Editing a nanobody against a cyanobacterial coiled coil

The target is a coiled coil domain-containing protein from Cyanophyceae, possibly just one domain of it. The site combines its N-terminal loop with two helical stretches, where aromatic side chains lie among charged ones.

Target sequence: MANKPETKQAYEAKIKAQIDKLNAQIDEMKAKAKQAKADAAINYHKKIEELSTKRDAVKTKFQELQNSSEQAWGDVKVGFEKAWNDLHNAFDSAVSKFK

Starting nanobody: QVQLQESGGGLVQAGDSLRLSCAASGRPVSRYIVGWFRQAPGKEREFVAGISMSSIIIHYADFVKGRFTISRDNVKNTVYLQMNSLKPEDTAVYYCAADIALPISTDEEEYDYWGQGTQVTVSS

This is the structural model for those sequences.
């Protein structure tokens, strides 16, 4: 099985699509938080805030990636991917609490 | 780009166990969701198990019914599939796949990076 070649444009398109999916999932989590009892709602809002903070950090790093040259984007991508990993960790933690 | 190589397949009898390994190189496996898929002769490839980047979220296909366990060892840069109580219908080529998607996907088309596969054959 051949692995897909990676271009800057293809990578950016995939990340944008994933951010769009995340925004919808955050909206769903907010709706669940509104239906929760007071104590549970506080914990849900804390997780949503952490997730939103990590999403915003990813967006900042994504802009840096988008603005990088074709020659430099591989190095800029490394920094972006650290933020992306932090976002996944926050996402996993949030999803585990909203089951 | 991450490169993946499966190992650990073989011929076993029904009821036996095997542990498959998906060794990653080129990139840390911790940067990916990882899925195991399998393909029996004449059938479409199907999702078996998946593990999130953090390892907090794990999904299993319904046919697994508690028999398989997926795990990740970031020090060895390897994801494992422990397969217990094997049945003849588990006979297939098993593939590991990796992606940056959020969340774990059961759709093989969402995974950009694939291993070459390892054969598991379970005789009755």
């Amino acid at each position: 099985m051949a692995n897909k070649p990676e271009t800057k444009q293809a990578y950016e398109a995939k990340i944008k699509a994933q951010i769009d999916k995340l925004n919808a999932q955050i909206d769903e989590m907010k709706a669940k938080a509104k239906q929760a009892k007071a104590d549970a709602a506080i914990n849900y809002h804390k997780k949503i805030e952490e997730l939103s903070t990590k999403r915003d950090a990813v967006k900042t790093k994504f802009q840096e990636l988008q603005n990088s040259s074709e020659q430099a984007w591989g190095d800029v991508k490394v920094g972006f991917e650290k933020a992306w990993n932090d976002l996944h960790n926050a996402f996993d933690s949030a999803v585990s609490k909203f089951k | 780009q991450v490169q993946l190589q499966e190992s650990g397949g073989g011929l076993v009898q029904a009821g036996d166990s095997l542990r498959l390994s998906c060794a990653a190189s080129g990139r840390p496996v911790s940067r990916y969701i990882v899925g195991w898929f399998r393909q029996a002769p004449g059938k479409e490839r199907e999702f078996v198990a998946g593990i999130s980047m953090s390892s907090i979220i794990i999904h299993y296909a319904d046919f697994v019914k508690g028999r398989f366990t997926i795990s990740r060892d970031n020090v060895k840069n390897t994801v494992y599939l422990q397969m217990n109580s094997l049945k003849p219908e588990d006979t297939a080529v098993y593939y590991c796949a990796a992606d940056i998607a959020l969340p774990i996907s059961t759709d093989e088309e969402e995974y950009d990076y694939w291993g070459q596969g390892t054969q598991v054959t379970v005789s009755s």

Every structure and outcome here comes from evaluating computer-modelled interfaces, and none is measured. Numbering runs sequentially along each chain, without an antibody scheme. Each design edits the nanobody and is compared with the template, the best design so far.

S52N changes a CDR2 serine that hydrogen bonds to the target's Asp92. Predicted binding is greatly reduced, and the model cannot place the nanobody reliably. Asparagine can also donate hydrogen bonds, so its extra bulk may be the problem.

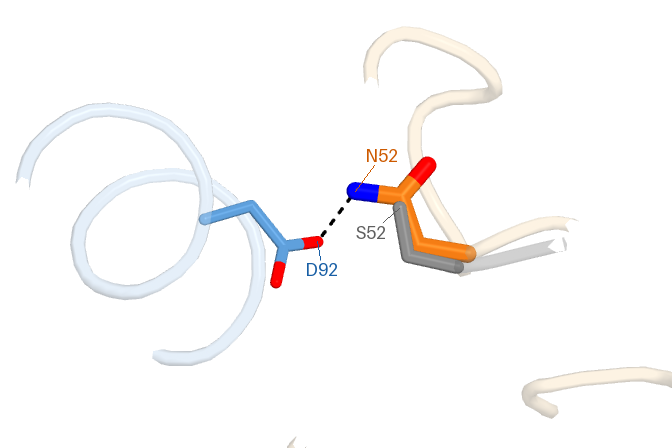
S52N beside target Asp92, with the old side chain gray, the new one orange and target residues blue. Dashes in these pictures mark polar contacts in a single prediction; the discussion ignores those that don't recur across predictions.

R31V+A101P replaces CDR1's Arg31, which rests against target Asn85, and CDR3's Ala101, whose backbone hydrogen bonds to target His88. The design comes out far behind in the prediction, with no dependable pose. Proline restricts the backbone and lacks an amide hydrogen, but losing the arginine could matter too.

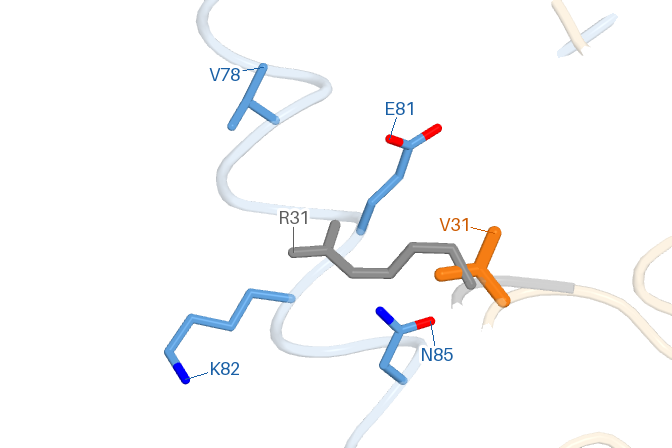
R31V with target Val78, Glu81, Lys82 and Asn85.

I100L alters a CDR3 residue that touches the target's Tyr11 and Lys14 and bonds through its backbone to Trp84 and His88. It ranks lower. Leucine reaches Tyr11 and Trp84 but gives up the Lys14 contact and the Trp84 hydrogen bond. The two side chains are isomers, so branching probably matters here.

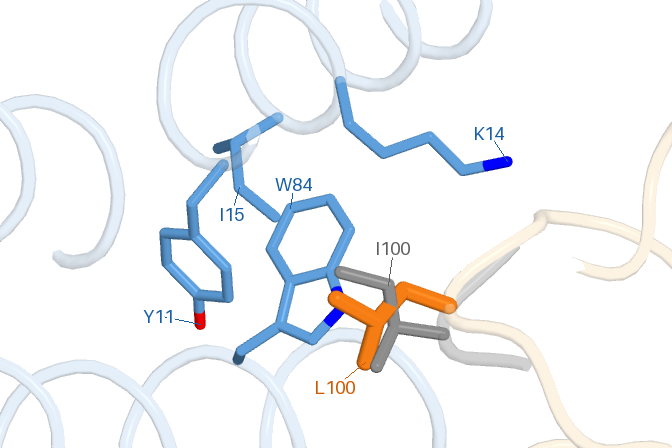
I100L with target Tyr11, Lys14, Ile15 and Trp84.

M53Q+I56R edits CDR2, where Met53 lies against target His88 and Ile56 against target Asp92. The pair is predicted to impair binding severely. No trustworthy pose emerges. Both edits trade a hydrophobic side chain for a polar one, and their effects cannot be separated.

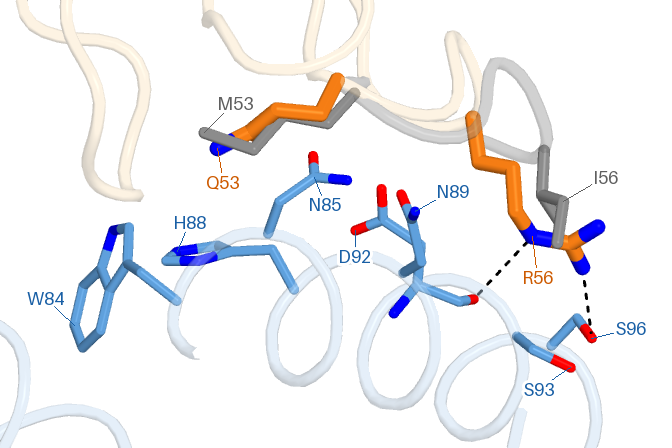
M53Q+I56R near target Trp84, Asn85, His88, Asn89, Asp92 and Ser96.

S52Y+I100Y puts tyrosines in place of the serine bonded to target Asp92 and the isoleucine beside target Tyr11 and Lys14. This ranks far lower, and its placement is uncertain. Both positions have already resisted milder edits, so either ring may fit poorly.

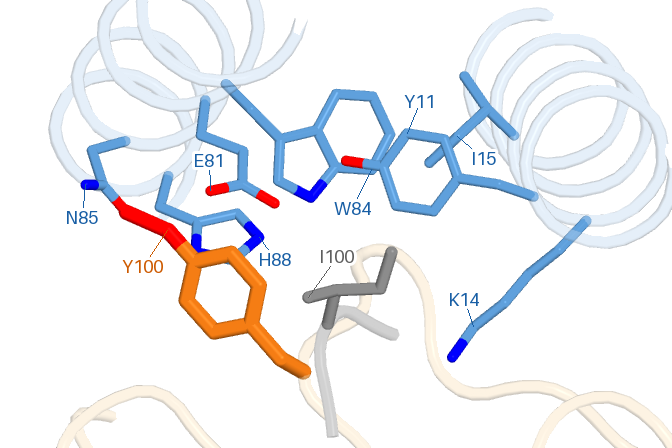
I100Y with target Tyr11, Lys14, Ile15, Trp84 and His88.

R31E+S54W reverses the charge beside target Asn85 and replaces a CDR2 serine that touches target Asn89 and hydrogen bonds to Asp92. Predicted binding is much reduced, again without a reliable pose. The new glutamate may repel the target's Glu81, or the tryptophan may crowd the helix.

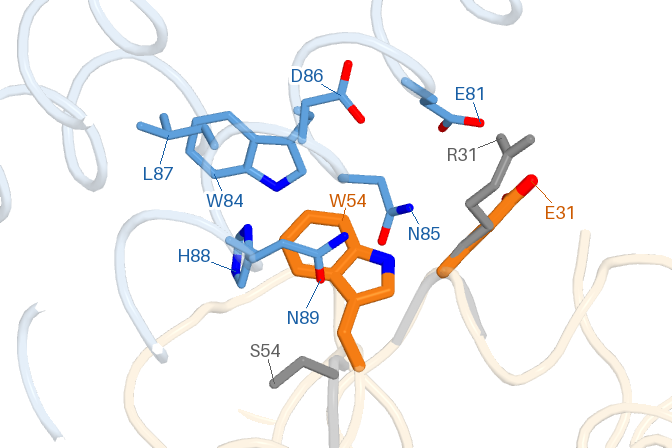
S54W+R31E laid onto the template's pose, near target Glu81, Trp84, Asn85, His88 and Asn89.

P103A removes a CDR3 proline that sits against target Phe91. It comes out ahead in the prediction and becomes the template. Alanine keeps that contact, while the nanobody's Arg31 shifts from target Asn85 into a salt bridge with Glu81. A smaller residue may let the loop settle more comfortably.

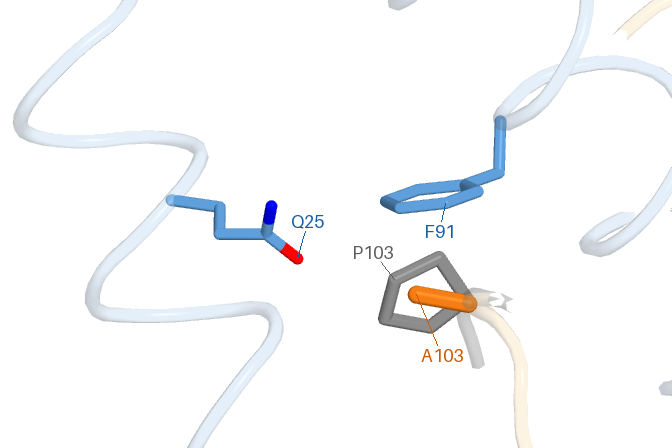
P103A with target Gln25 and Phe91.

D99E+I100H lengthens the CDR3 aspartate paired with target Lys14 and replaces the isoleucine that now touches target Tyr11, Lys14 and Ile15. The design ranks lower. Glu99 keeps the salt bridge, but His100 retains only Tyr11 and loses the backbone bonds to target Trp84 and His88. Histidine may suit this hydrophobic spot poorly, though the glutamate could contribute.

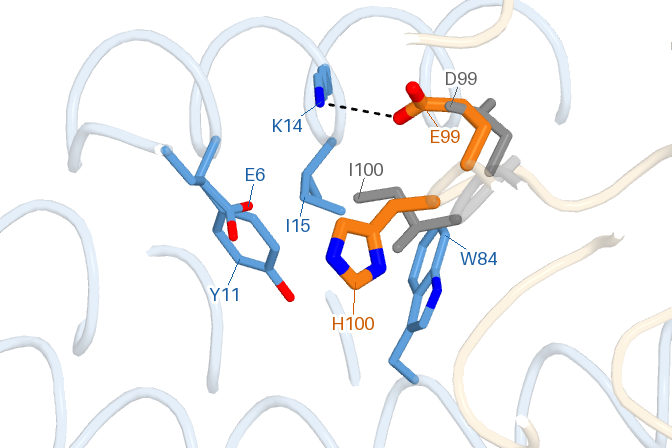
D99E+I100H with target Glu6, Tyr11, Lys14, Ile15 and Trp84.

M53R replaces the methionine now lying along target Asn85 and His88. Predicted binding is essentially unchanged, so the template stays. Arginine keeps those contacts and adds hydrogen bonds to the target's Asn89 and the backbone of Asn85. These may only repay the cost of pulling a charged group out of water.

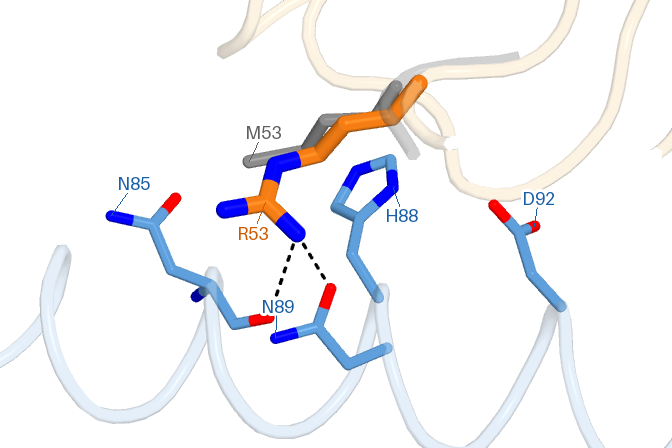
M53R with target Asn85, His88, Asn89 and Asp92.

A101K puts a long, charged side chain on the residue whose backbone bonds to target His88. It is predicted to impair binding sharply. The lysine reaches target Gln18, but nanobody positions 100 and 101 both lose their backbone bonds to His88, which Leu102 takes over. The loop seems to shift to make room.

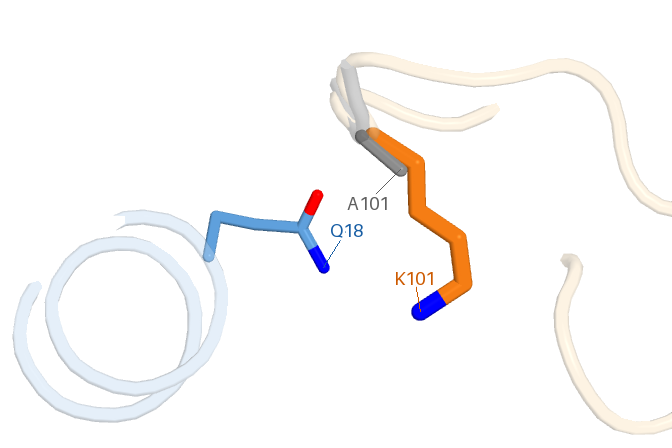
A101K with target Gln18.

Y111F+D112S changes two CDR3 residues: Tyr111 only grazes target Lys4, while Asp112 forms salt bridges with target Lys4 and Lys14. The pair comes out behind in the prediction. Phe111 remains peripheral, and Ser112 keeps only a backbone bond to Lys4. Losing the salt bridges with nothing in their place is a plausible cause, though the loop's bonds to target His88 also rearrange.

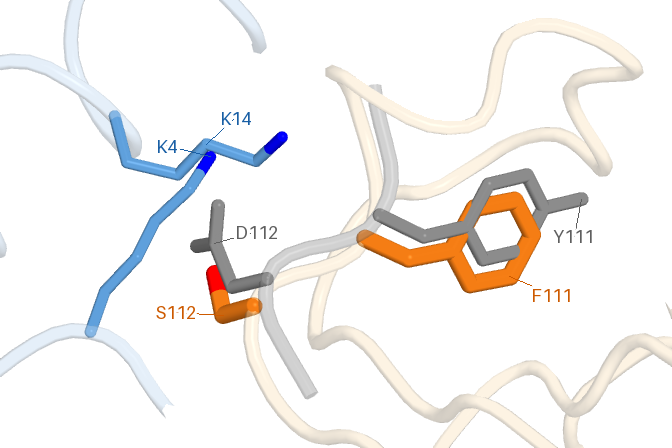
Y111F+D112S with target Lys4 and Lys14.

M53R+D112W revisits the methionine beside target Asn85 and His88, along with the aspartate bridging target Lys4 and Lys14. Predicted binding is improved, and both edits enter the template. Trp112 keeps the backbone bond and spreads across the target's Lys4, Glu6, Ala10, Tyr11 and Lys14, while the nanobody's Glu110 gains a salt bridge to Lys14. Since M53R alone was neutral, the tryptophan probably supplies the gain, burying enough surface to outweigh the lost charge pairing.

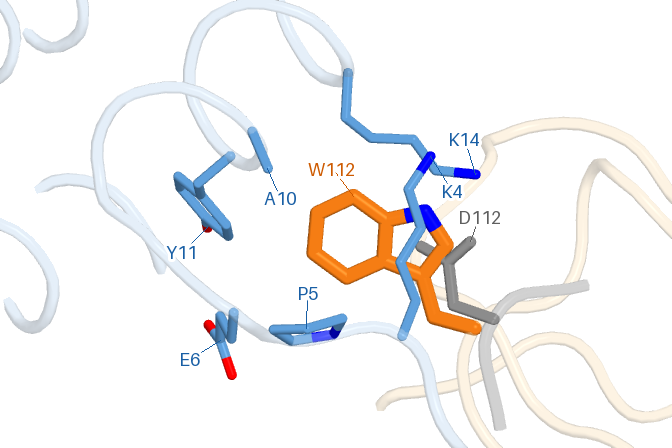
D112W with target Lys4, Pro5, Glu6, Ala10, Tyr11 and Lys14.

S54H+A103K replaces the serine bonded to target Asp92 and the alanine against target Phe91. It ranks lower. His54 bonds to the target's Asn89 instead of Asp92, and Lys103 still touches Phe91. Either the weakened hold on Asp92 or the bulky charge beside an aromatic ring could be responsible.

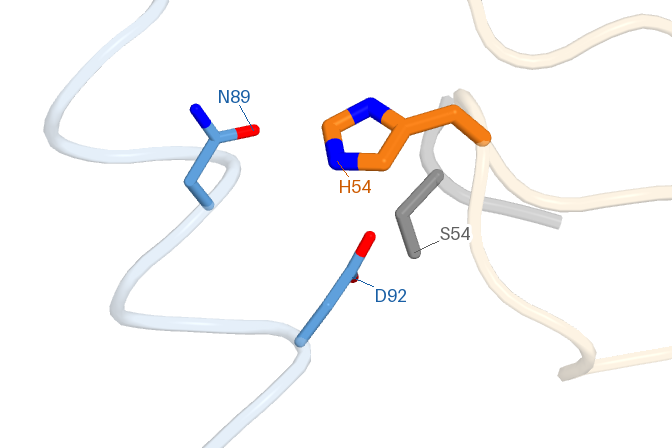
S54H with target Asn89 and Asp92.

I56H edits a CDR2 residue that by now only brushes target Ser96. Predicted binding stays about the same, and the edit is not kept. Histidine finds no lasting partner on the target, suggesting that this position contributes little in the current template.

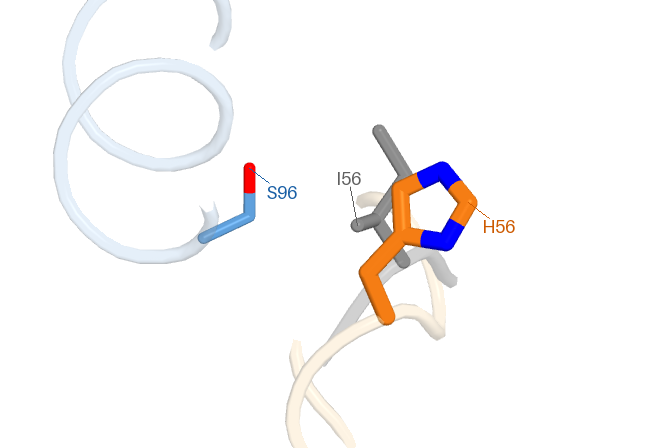
I56H with target Ser96.

Y113R replaces a CDR3 tyrosine that touches target Asn3 and hydrogen bonds to Glu6. The edit is predicted to improve binding and joins the template. Arginine keeps the Asn3 contact but loses the hydrogen bond, so the contacts do not explain the gain.

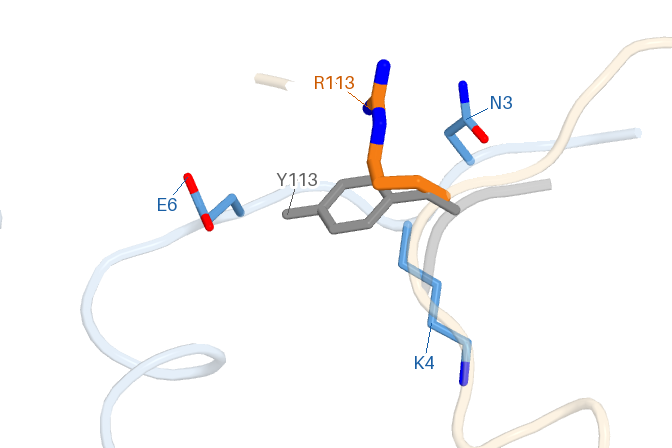
Y113R with target Asn3, Lys4 and Glu6.

I57F+D99Q enlarges the CDR2 residue against target Val95 and neutralizes the aspartate paired with target Lys14. The design comes out far behind in the prediction, with no credible pose. Glutamine cannot form the salt bridge and phenylalanine may be too large, but neither edit is tested alone.

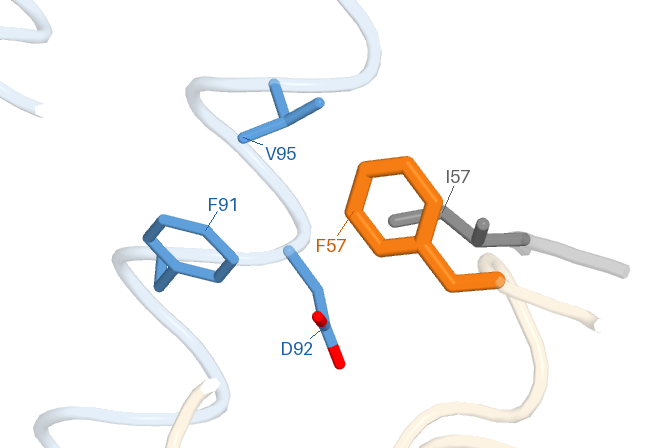
I57F with target Phe91, Asp92 and Val95.

A103V adds two methyl groups to the alanine facing target Phe91. It ranks lower. Valine still touches the ring, and the contacts offer no clear explanation. Because alanine also outranks proline here, a preference for small size is a reasonable inference.

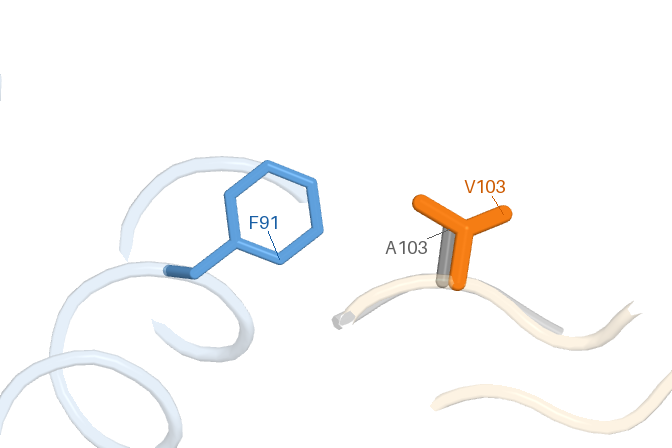
A103V with target Phe91.

The best design is therefore M53R+P103A+D112W+Y113R. It ranks far higher than the starting nanobody, and its interface is predicted with confidence.

Final nanobody: QVQLQESGGGLVQAGDSLRLSCAASGRPVSRYIVGWFRQAPGKEREFVAGISRSSIIIHYADFVKGRFTISRDNVKNTVYLQMNSLKPEDTAVYYCAADIALAISTDEEEYWRWGQGTQVTVSS

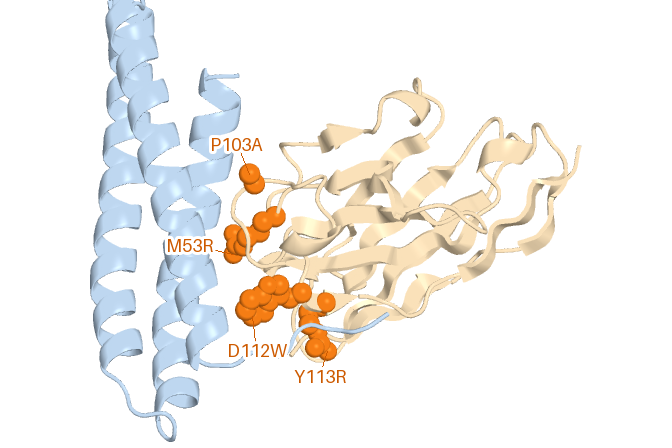
The final complex, with the target pale blue, the nanobody pale orange and side chains that differ from the start as orange spheres.

For this target, the predictions favor a closely fitted CDR3 with a hydrophobic core. Ile100 covers target Tyr11 and Lys14, while Leu102, never edited here, nestles among target Leu22, Trp84, Leu87, His88 and Phe91. Alanine is preferred on either side of that leucine, at 101 and 103. At nanobody position 112 the preference is for a broad aromatic side chain, with tryptophan covering the start of the target's first helix, and arginine outranks tyrosine at 113.

Polar contacts surround this core. The nanobody's Asp99 and Glu110 pair with target Lys14, Arg27 and Arg31 pair with target Glu81, and Ser54 bonds to target Asp92. These look worth keeping, although the evidence at 31, 54 and 99 comes from paired edits and the others are untested. Position 53 accepts methionine or arginine, and position 56 tolerates histidine.

The predictions argue against enlarging the nanobody's Ser52, Ala101 or Ala103, reshaping Ile100, or giving up a salt bridge without gaining contact surface in return.